The target is a magnesium transporter MgtE intracellular domain-containing protein from Micromonosporaceae.

Target sequence: MLPGGMTPVVQLVAIIRNASPRDAAQLLKDMPVDRLPVVTAAMGPGEVARLLWAAPVDFRGALIDALTTEQLLEVLRAQQTNQAVTLLSMLPDERLGVVAESLSDKVVAALLTRLPDSRQAAVLEAMDPAKGFAALSRRYEQEVADSLVRANVEVTFPNGAPNGIVLVQGLGWRIVVAARYGDDGTIALRDAEDGAYRLEANGALSVTNLRPADAVVGHCRELRIQGQAVDAMRWTDTQHDGVLKRILVSLFQ

Starting minibinder sequence: MKTIEELEKSSDPKDREAFYFLMLHSFILQKHKDSPDYESRKARIIKAFKKRYGLDAEEYFKELL

Predicted complex (target, then binder):
Amino acid sequence: MLPGGMTPVVQLVAIIRNASPRDAAQLLKDMPVDRLPVVTAAMGPGEVARLLWAAPVDFRGALIDALTTEQLLEVLRAQQTNQAVTLLSMLPDERLGVVAESLSDKVVAALLTRLPDSRQAAVLEAMDPAKGFAALSRRYEQEVADSLVRANVEVTFPNGAPNGIVLVQGLGWRIVVAARYGDDGTIALRDAEDGAYRLEANGALSVTNLRPADAVVGHCRELRIQGQAVDAMRWTDTQHDGVLKRILVSLFQ
Amino acid sequence: MKTIEELEKSSDPKDREAFYFLMLHSFILQKHKDSPDYESRKARIIKAFKKRYGLDAEEYFKELL
């Protein structure tokens, strides 16, 4: 029990540090909301993280609100990706965009995958375009990989391969898929063919959010006439999963 | 007017930023395609792009959307 009247911050922090994380979180929940920033400012990021996860979910938002952006970033960077996304999703859109700007592309991509469409838009609008594009690229690569997994083929991420390069295996075939956001197949197909050569794969598939350029389509046709398992396709969301699977089956022959 | 590919590969950082802007906002517009505010959102984006890069985003959106 805290003494009546105004307890000095140094004494409060000492009490909190000596309590279990659960008891510390309850002490913070029971104190006036306007004291939370003063108390958390005296604490390190590890201490804050333990309090956040010990706190009841209905209080966690108030604790996050009490943190400066710098403190919050320190906490988020020390968390596993799923944990970071859980905390991030609790932020209002205005703050979320600012915080996301300073996080890794992988974390932002995972956040975008979990958020509703309107919130995804708000986050991206608040970001530097280059940072937003990198996050979208990482998200796209993951979504294509997920589509391949849903196609019931073996999916491997080769060590040292460029982003978006995936090895797909099925029916005795090895296909390199290059997934690339913002591309019309020109770069993705070259990367897939280069990957197929280096990984000794039987074929190559370009997967991009833009329609394959005419030159890309023509190149694939020429190679197929020569007996090579090469193709390019557009994939924008799960409505294209069927097309992706059909192309893979075609390339396995 | 430079193609989307020429913007991406340009030695000028402003052109590369324009490319990223187009990719970002085409994604946002696609997410709002059935929204009642779609046309006003698109108009705002076109105006911002012209102000920032001196280019016509509507021409690029013919390819991207």

All structures and effects on binding here are computed estimates, presumably reasonable but not measured.

## Step 1: F27H

F27H is judged to bind far worse than the starting design in the prediction. On binder helix 2, F27 rests against target L124, L136 and R139. Histidine keeps L136 and hydrogen bonds to R139 but loses L124, which suggests that the polar bond does not repay the lost hydrophobic contact here. The starting design remains the running best.

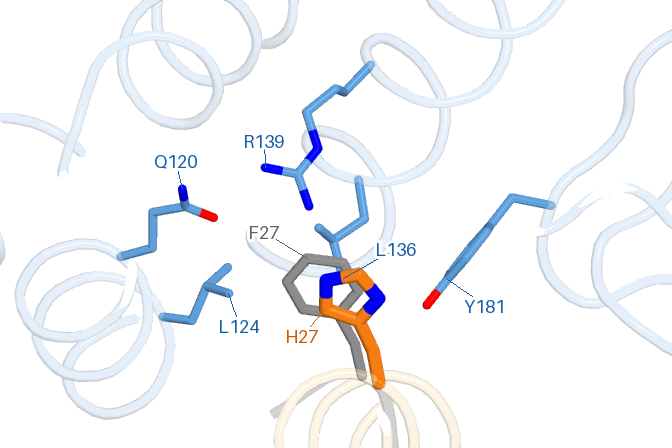
F27H near target L124, L136 and R139, with the old side chain gray, the new one orange and target residues blue. Each close-up shows one of several predicted models, with close polar atoms joined by dashes; the discussion ignores those that don't recur across predictions.

## Step 2: F21A, I28F, L64M

Under F21A, I28F and L64M, predicted affinity falls sharply. The small A21 no longer reaches target P129, while the bulky F28 trades target E125 for Q120. M64 stays on target L210 and adds a backbone hydrogen bond to R234. The binder shifts, gaining contact with target Y181 but pulling its F27 off target L124. Lost packing along helix 2 is a plausible cost, though no replacement can be blamed alone. None is kept.

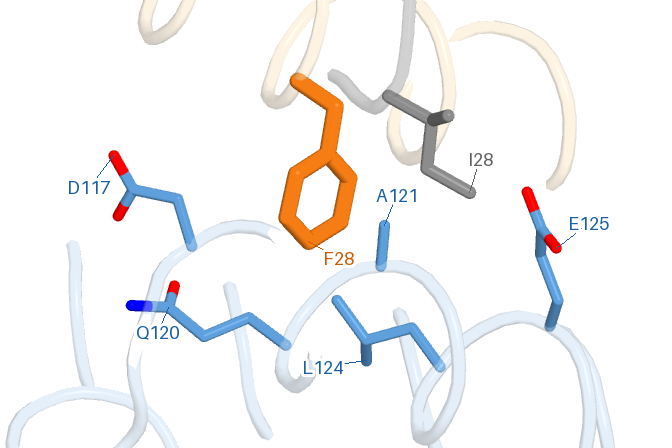
I28F beside target Q120, A121, L124 and E125.

## Step 3: E8V, F27V, I28P

The computed change in binding for E8V, F27V and I28P is a large decrease, and the set is discarded. The variant cannot be placed reliably, so its contacts are unknown. Valine cannot form the salt bridge that binder E8 makes with target R180, and it is much shorter than F27. Proline at 28 lacks a backbone amide hydrogen and may distort the main binding helix.

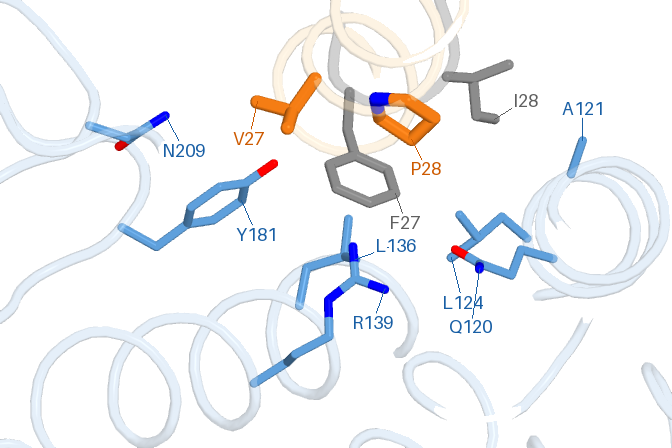
F27V and I28P with target A121, L124, L136 and R139.

## Step 4: E8N, F19Y, L24E, R44K

Grafting E8N, F19Y, L24E and R44K onto the running best greatly loosens its predicted grip. N8 gives up the salt bridge to target R180. E24 retains target L124 but loses G132, and brings a charge into a largely nonpolar site. These costs probably outweigh the hydrogen bond that Y19 adds to the backbone of target G182. Binder position 44 makes no lasting contact in either form. The running best is unchanged.

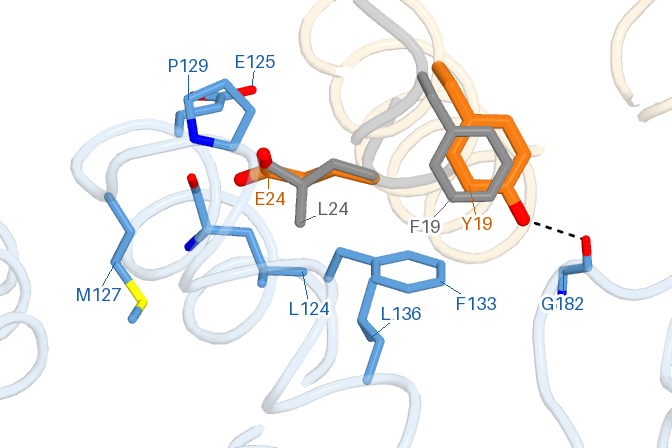
L24E and F19Y among target L124, P129, F133 and G182.

## Step 5: E17F, M23Y, R44Y

By the model's reckoning, the variant with E17F, M23Y and R44Y is a much weaker binder, and it is dropped. No dependable arrangement of the complex emerges to explain why. In the running best, M23 fits against target F133 and G182, with a backbone hydrogen bond to Y181. A rigid tyrosine ring might crowd that space, but this is only a guess.

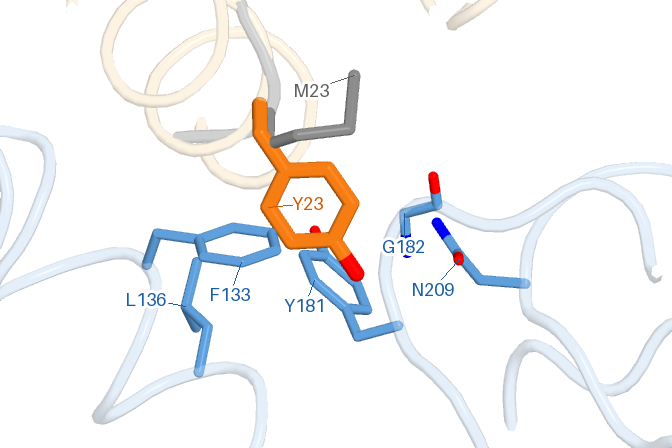
M23Y laid onto the earlier design's pose, near target F133, Y181 and G182.

## Step 6: F21W

Compared with the running best, F21W is predicted to bind better. Both rings lie against target P129, and the broader tryptophan may cover the proline more fully. Binder E17 also ceases to sit close to target D128, which could relieve repulsion between the acids. This variant becomes the running best.

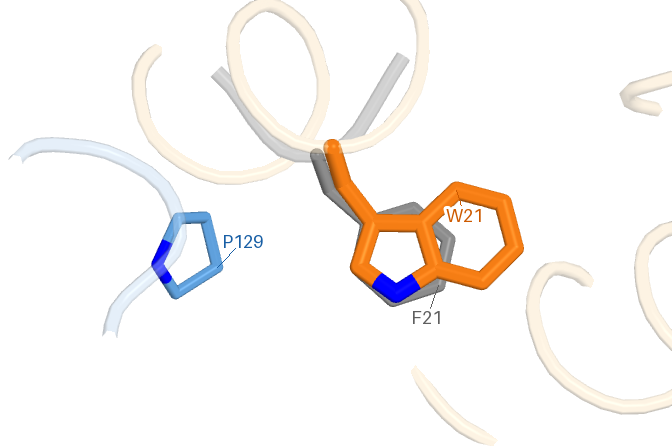
F21W beside target P129.

## Step 7: E5M, M23L, L24F, R52L

With E5M, M23L, L24F and R52L, modelled affinity drops steeply. M5 replaces a like-charge pairing with target D184 by contact with D183 and D184, and L23 preserves the methionine's partners. The likelier costs lie elsewhere: F24 touches target P129 but no longer L124, L52 loses the arginine's faint contact with target P129, and binder E17 leaves that proline too. The set is not carried forward.

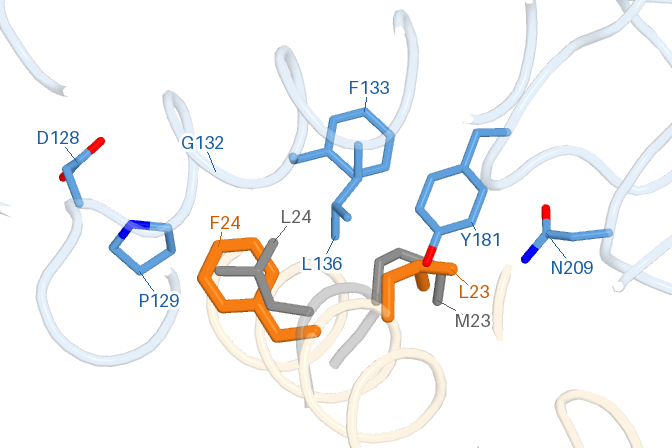
L24F and M23L with target P129, G132, F133, L136 and Y181.

## Step 8: I28M

For I28M, the prediction is a large loss of binding. Binder I28 sits against target A121, L124 and E125, whereas methionine touches Q120 and L124. Nearby, binder K31 exchanges its salt bridge to target D117 for one to E143, and binder H32 and F27 gain contacts with target D117 and Y181, respectively. The compact, branched isoleucine seems to seat this end of the helix better than a flexible chain does, and it stays.

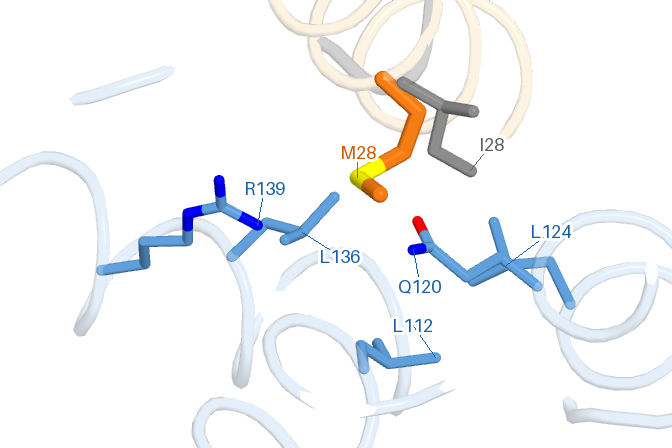
I28M near target Q120 and L124, with the old binder laid onto the new pose.

## Step 9: F27H

Adding F27H to the running best, which now carries W21, is expected to weaken its hold considerably. As in step 1, histidine keeps target L136, hydrogen bonds to R139 and loses L124. Binder K31 also stops resting against target D117. Lost packing again appears to outweigh the new bond, so the replacement is set aside.

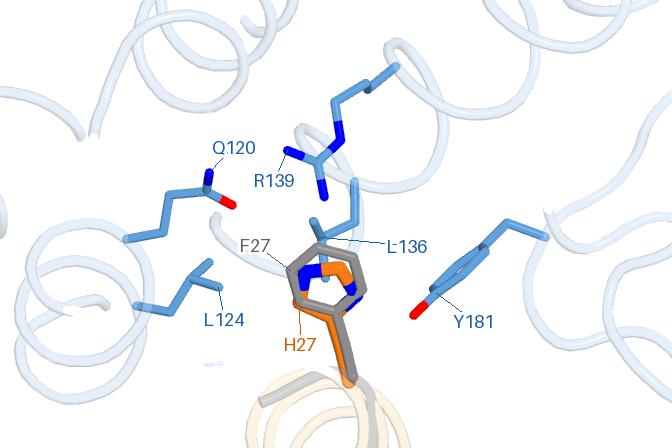
F27H among target Q120, L124, L136 and R139.

## Step 10: K31L

The K31L variant is modelled as about as good a binder as the running best. Lysine forms a salt bridge with target D117 but also sits near the positive R139. Leucine gives up both attraction and repulsion and lies along target D117, Q120 and A121. Binder F27 loses contact with target R139, as does binder E17 with target P129. Gains and losses apparently cancel, and the running best stays as it is.

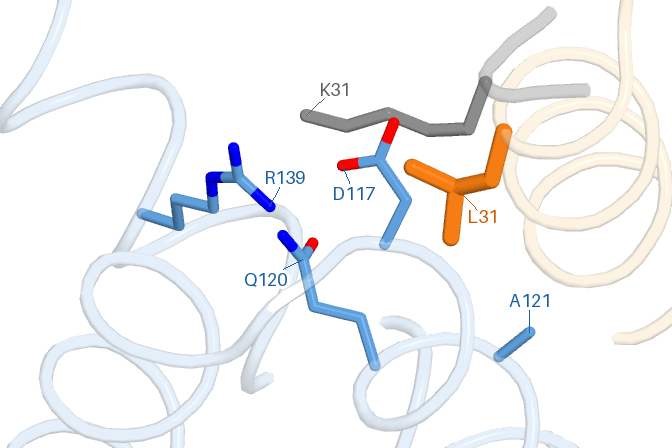
K31L beside target D117, Q120, A121 and R139.

## Step 11: E5K, F27H, K31L

Set against the running best, the combination of E5K, F27H and K31L is computed to bind better. K5 removes a negative charge near target D184 and touches T186. L31 lies as it does in step 10, and H27 now hydrogen bonds to target Q120 as well as R139 while keeping L136. Binder M23 loses its backbone hydrogen bond to target Y181.

Alone, F27H is strongly disfavored and K31L is neutral. Leucine, one helical turn away, may help the histidine reach target Q120, or the charge reversal at binder position 5 may supply much of the gain. No variant separates these explanations. All three replacements enter the running best.

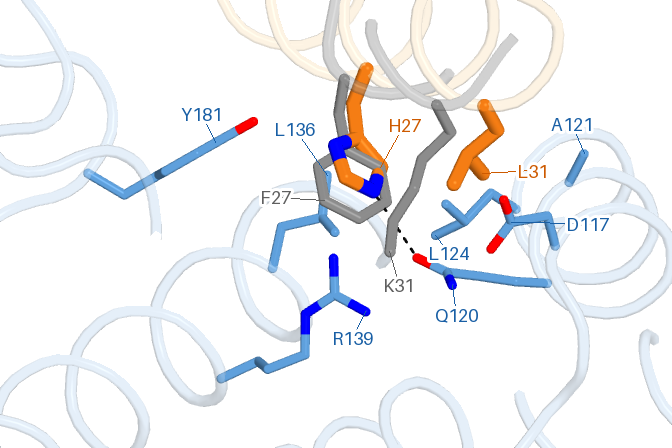
F27H and K31L with target D117, Q120, A121, L136 and R139.

## Step 12: K5Y, E8L, L24W, H27Q

Under K5Y, E8L, L24W and H27Q, expected affinity goes far down. L8 loses the salt bridge to target R180, and Q27 hydrogen bonds to target Y181 instead of Q120 and R139. W24 touches more of the target, and Y5 bonds to the backbone of target R211, but the binder moves. Its F19 leaves target F133, and its Y20 leaves target P129 and A130. The large tryptophan may be levering helix 2 out of place. None of these replacements is kept.

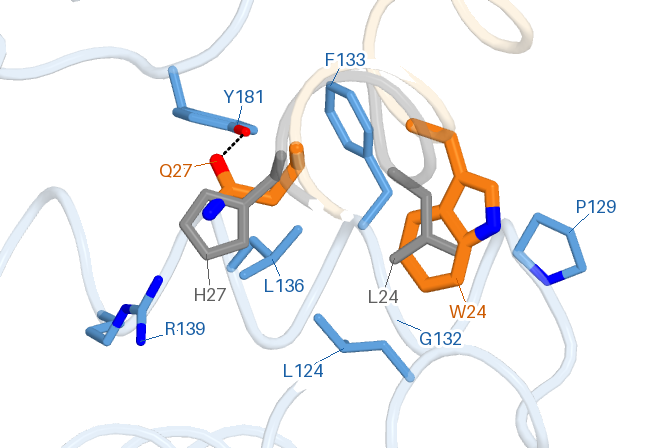
L24W and H27Q near target L124, F133, L136, R139 and Y181.

## Step 13: K5Q, I28L, H32L

K5Q, I28L and H32L together bring essentially no change in predicted binding. Q5 touches target D184 in place of T186. L28 keeps target E125 and trades L124 for A121, which L32 also touches, as the histidine does. Binder H27 loses its bond to target Q120, so that bond is unlikely to be the whole explanation of step 11. The set appears tolerated but is not adopted.

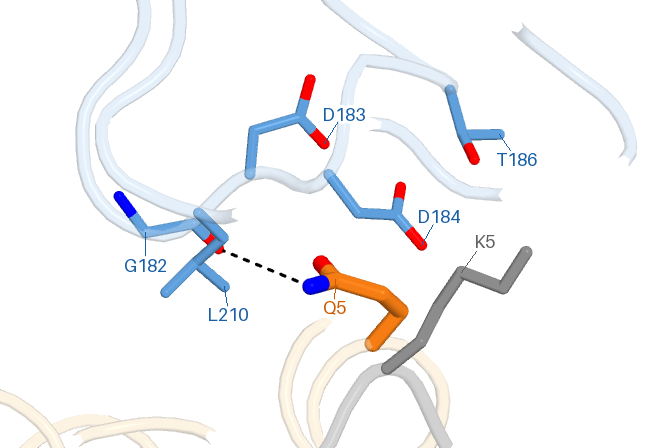
K5Q beside target D183, D184 and T186.

## Step 14: E8L, E17D, L24K, L31M

Introducing E8L, E17D, L24K and L31M leaves the modelled grip much looser. The salt bridge to target R180 disappears again, D17 puts a negative charge near target D128, and M31 loses target D117. K24 hydrogen bonds to the backbone of target L124 and M127 but leaves P129 and G132, and burying its charge is probably costly. Binder K5 gains a salt bridge to target D184, apparently too little to compensate. The running best stands.

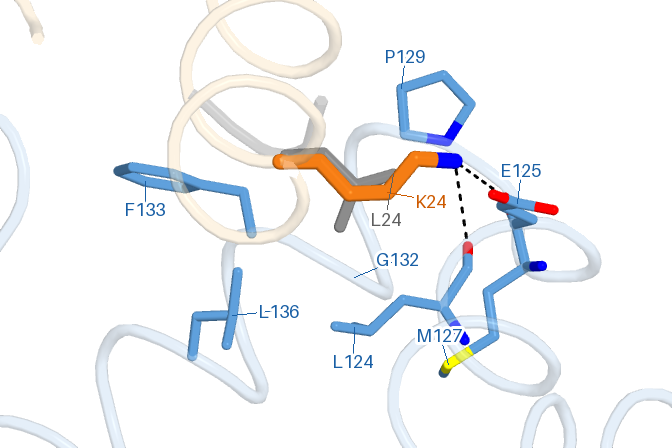
L24K among target L124, M127, P129 and G132.

## Step 15: E17N, W21F, Q30R, I45T

The model makes the variant with E17N, W21F, Q30R and I45T a stronger binder than the running best. The new residues do little directly: N17 grazes target D128, P129 and A130, F21 stays on target P129, R30 brushes target Y181, and T45 has no lasting contact.

Elsewhere, binder K5 forms a salt bridge with target D184, while binder R52 forms one with target D128 and settles against P129. Removing the acid at binder position 17 may make it easier to approach target D128, though this is not tested alone. All four replacements are carried forward, returning position 21 to phenylalanine.

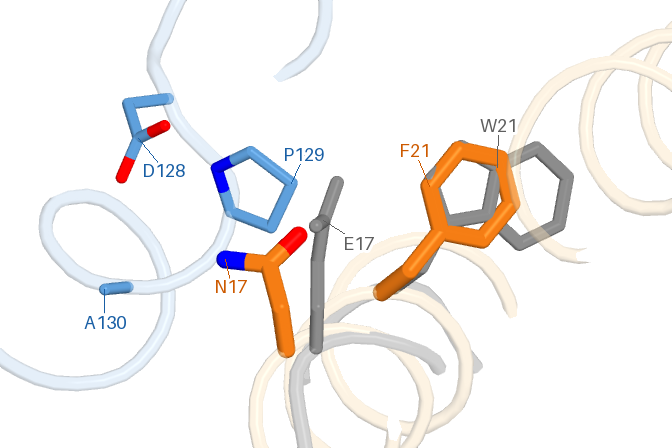
W21F and E17N with target D128, P129 and A130.

## Step 16: L64I

L64I is judged about equivalent to the running best in predicted binding. On binder helix 4, isoleucine firms up a marginal contact with target L210 and adds a backbone hydrogen bond to R234, and binder M23 regains its bond to target Y181. However, the salt bridges from binder K5 and R52 vanish, H27 loses its bond to target R139, and R30 comes near the like-charged target R234. These effects seem to balance, and L64 stays.

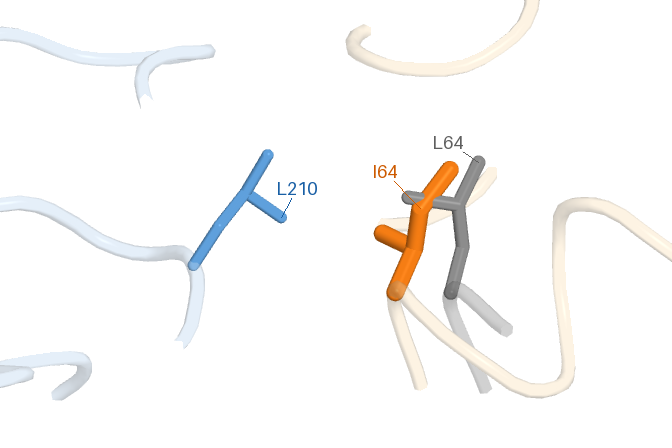
L64I beside target L210.

## The final design

The overall best is the design from step 15, which is predicted to bind far better than the start and has a confidently modelled interface. It carries E5K, E17N, F27H, Q30R, K31L and I45T.

Final sequence: MKTIKELEKSSDPKDRNAFYFLMLHSHILRLHKDSPDYESRKARTIKAFKKRYGLDAEEYFKELL

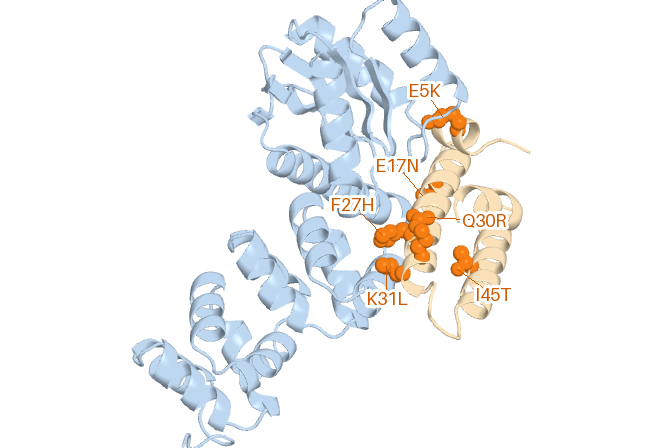
The final complex, with the target pale blue, the binder pale orange and side chains that differ from the start as orange spheres.

## What this target wants

The predictions favor a mostly hydrophobic face on binder helix 2. Aromatic residues at 19, 20 and 21 cover target P129, A130 and F133, with either phenylalanine or tryptophan serving at 21, and binder M23 lies against target F133 and G182. Around target L124 and A121, they favor leucine at binder position 24 and a branched aliphatic residue at 28. Histidine at 27, facing target Q120 and R139, is favored only in designs that also carry L31 and have lost E5. Otherwise phenylalanine does far better.

Around this core, the predictions favor complementary charges: binder K5 with target D184, binder E8 with target R180, and binder R52 with target D128, alongside a neutral asparagine at binder position 17.

They argue against methionine at 28 and, less directly, against proline or phenylalanine there, charged or aromatic residues at 24, and removal of E8. These latter warnings come only from combined replacements, so the individual costs remain uncertain.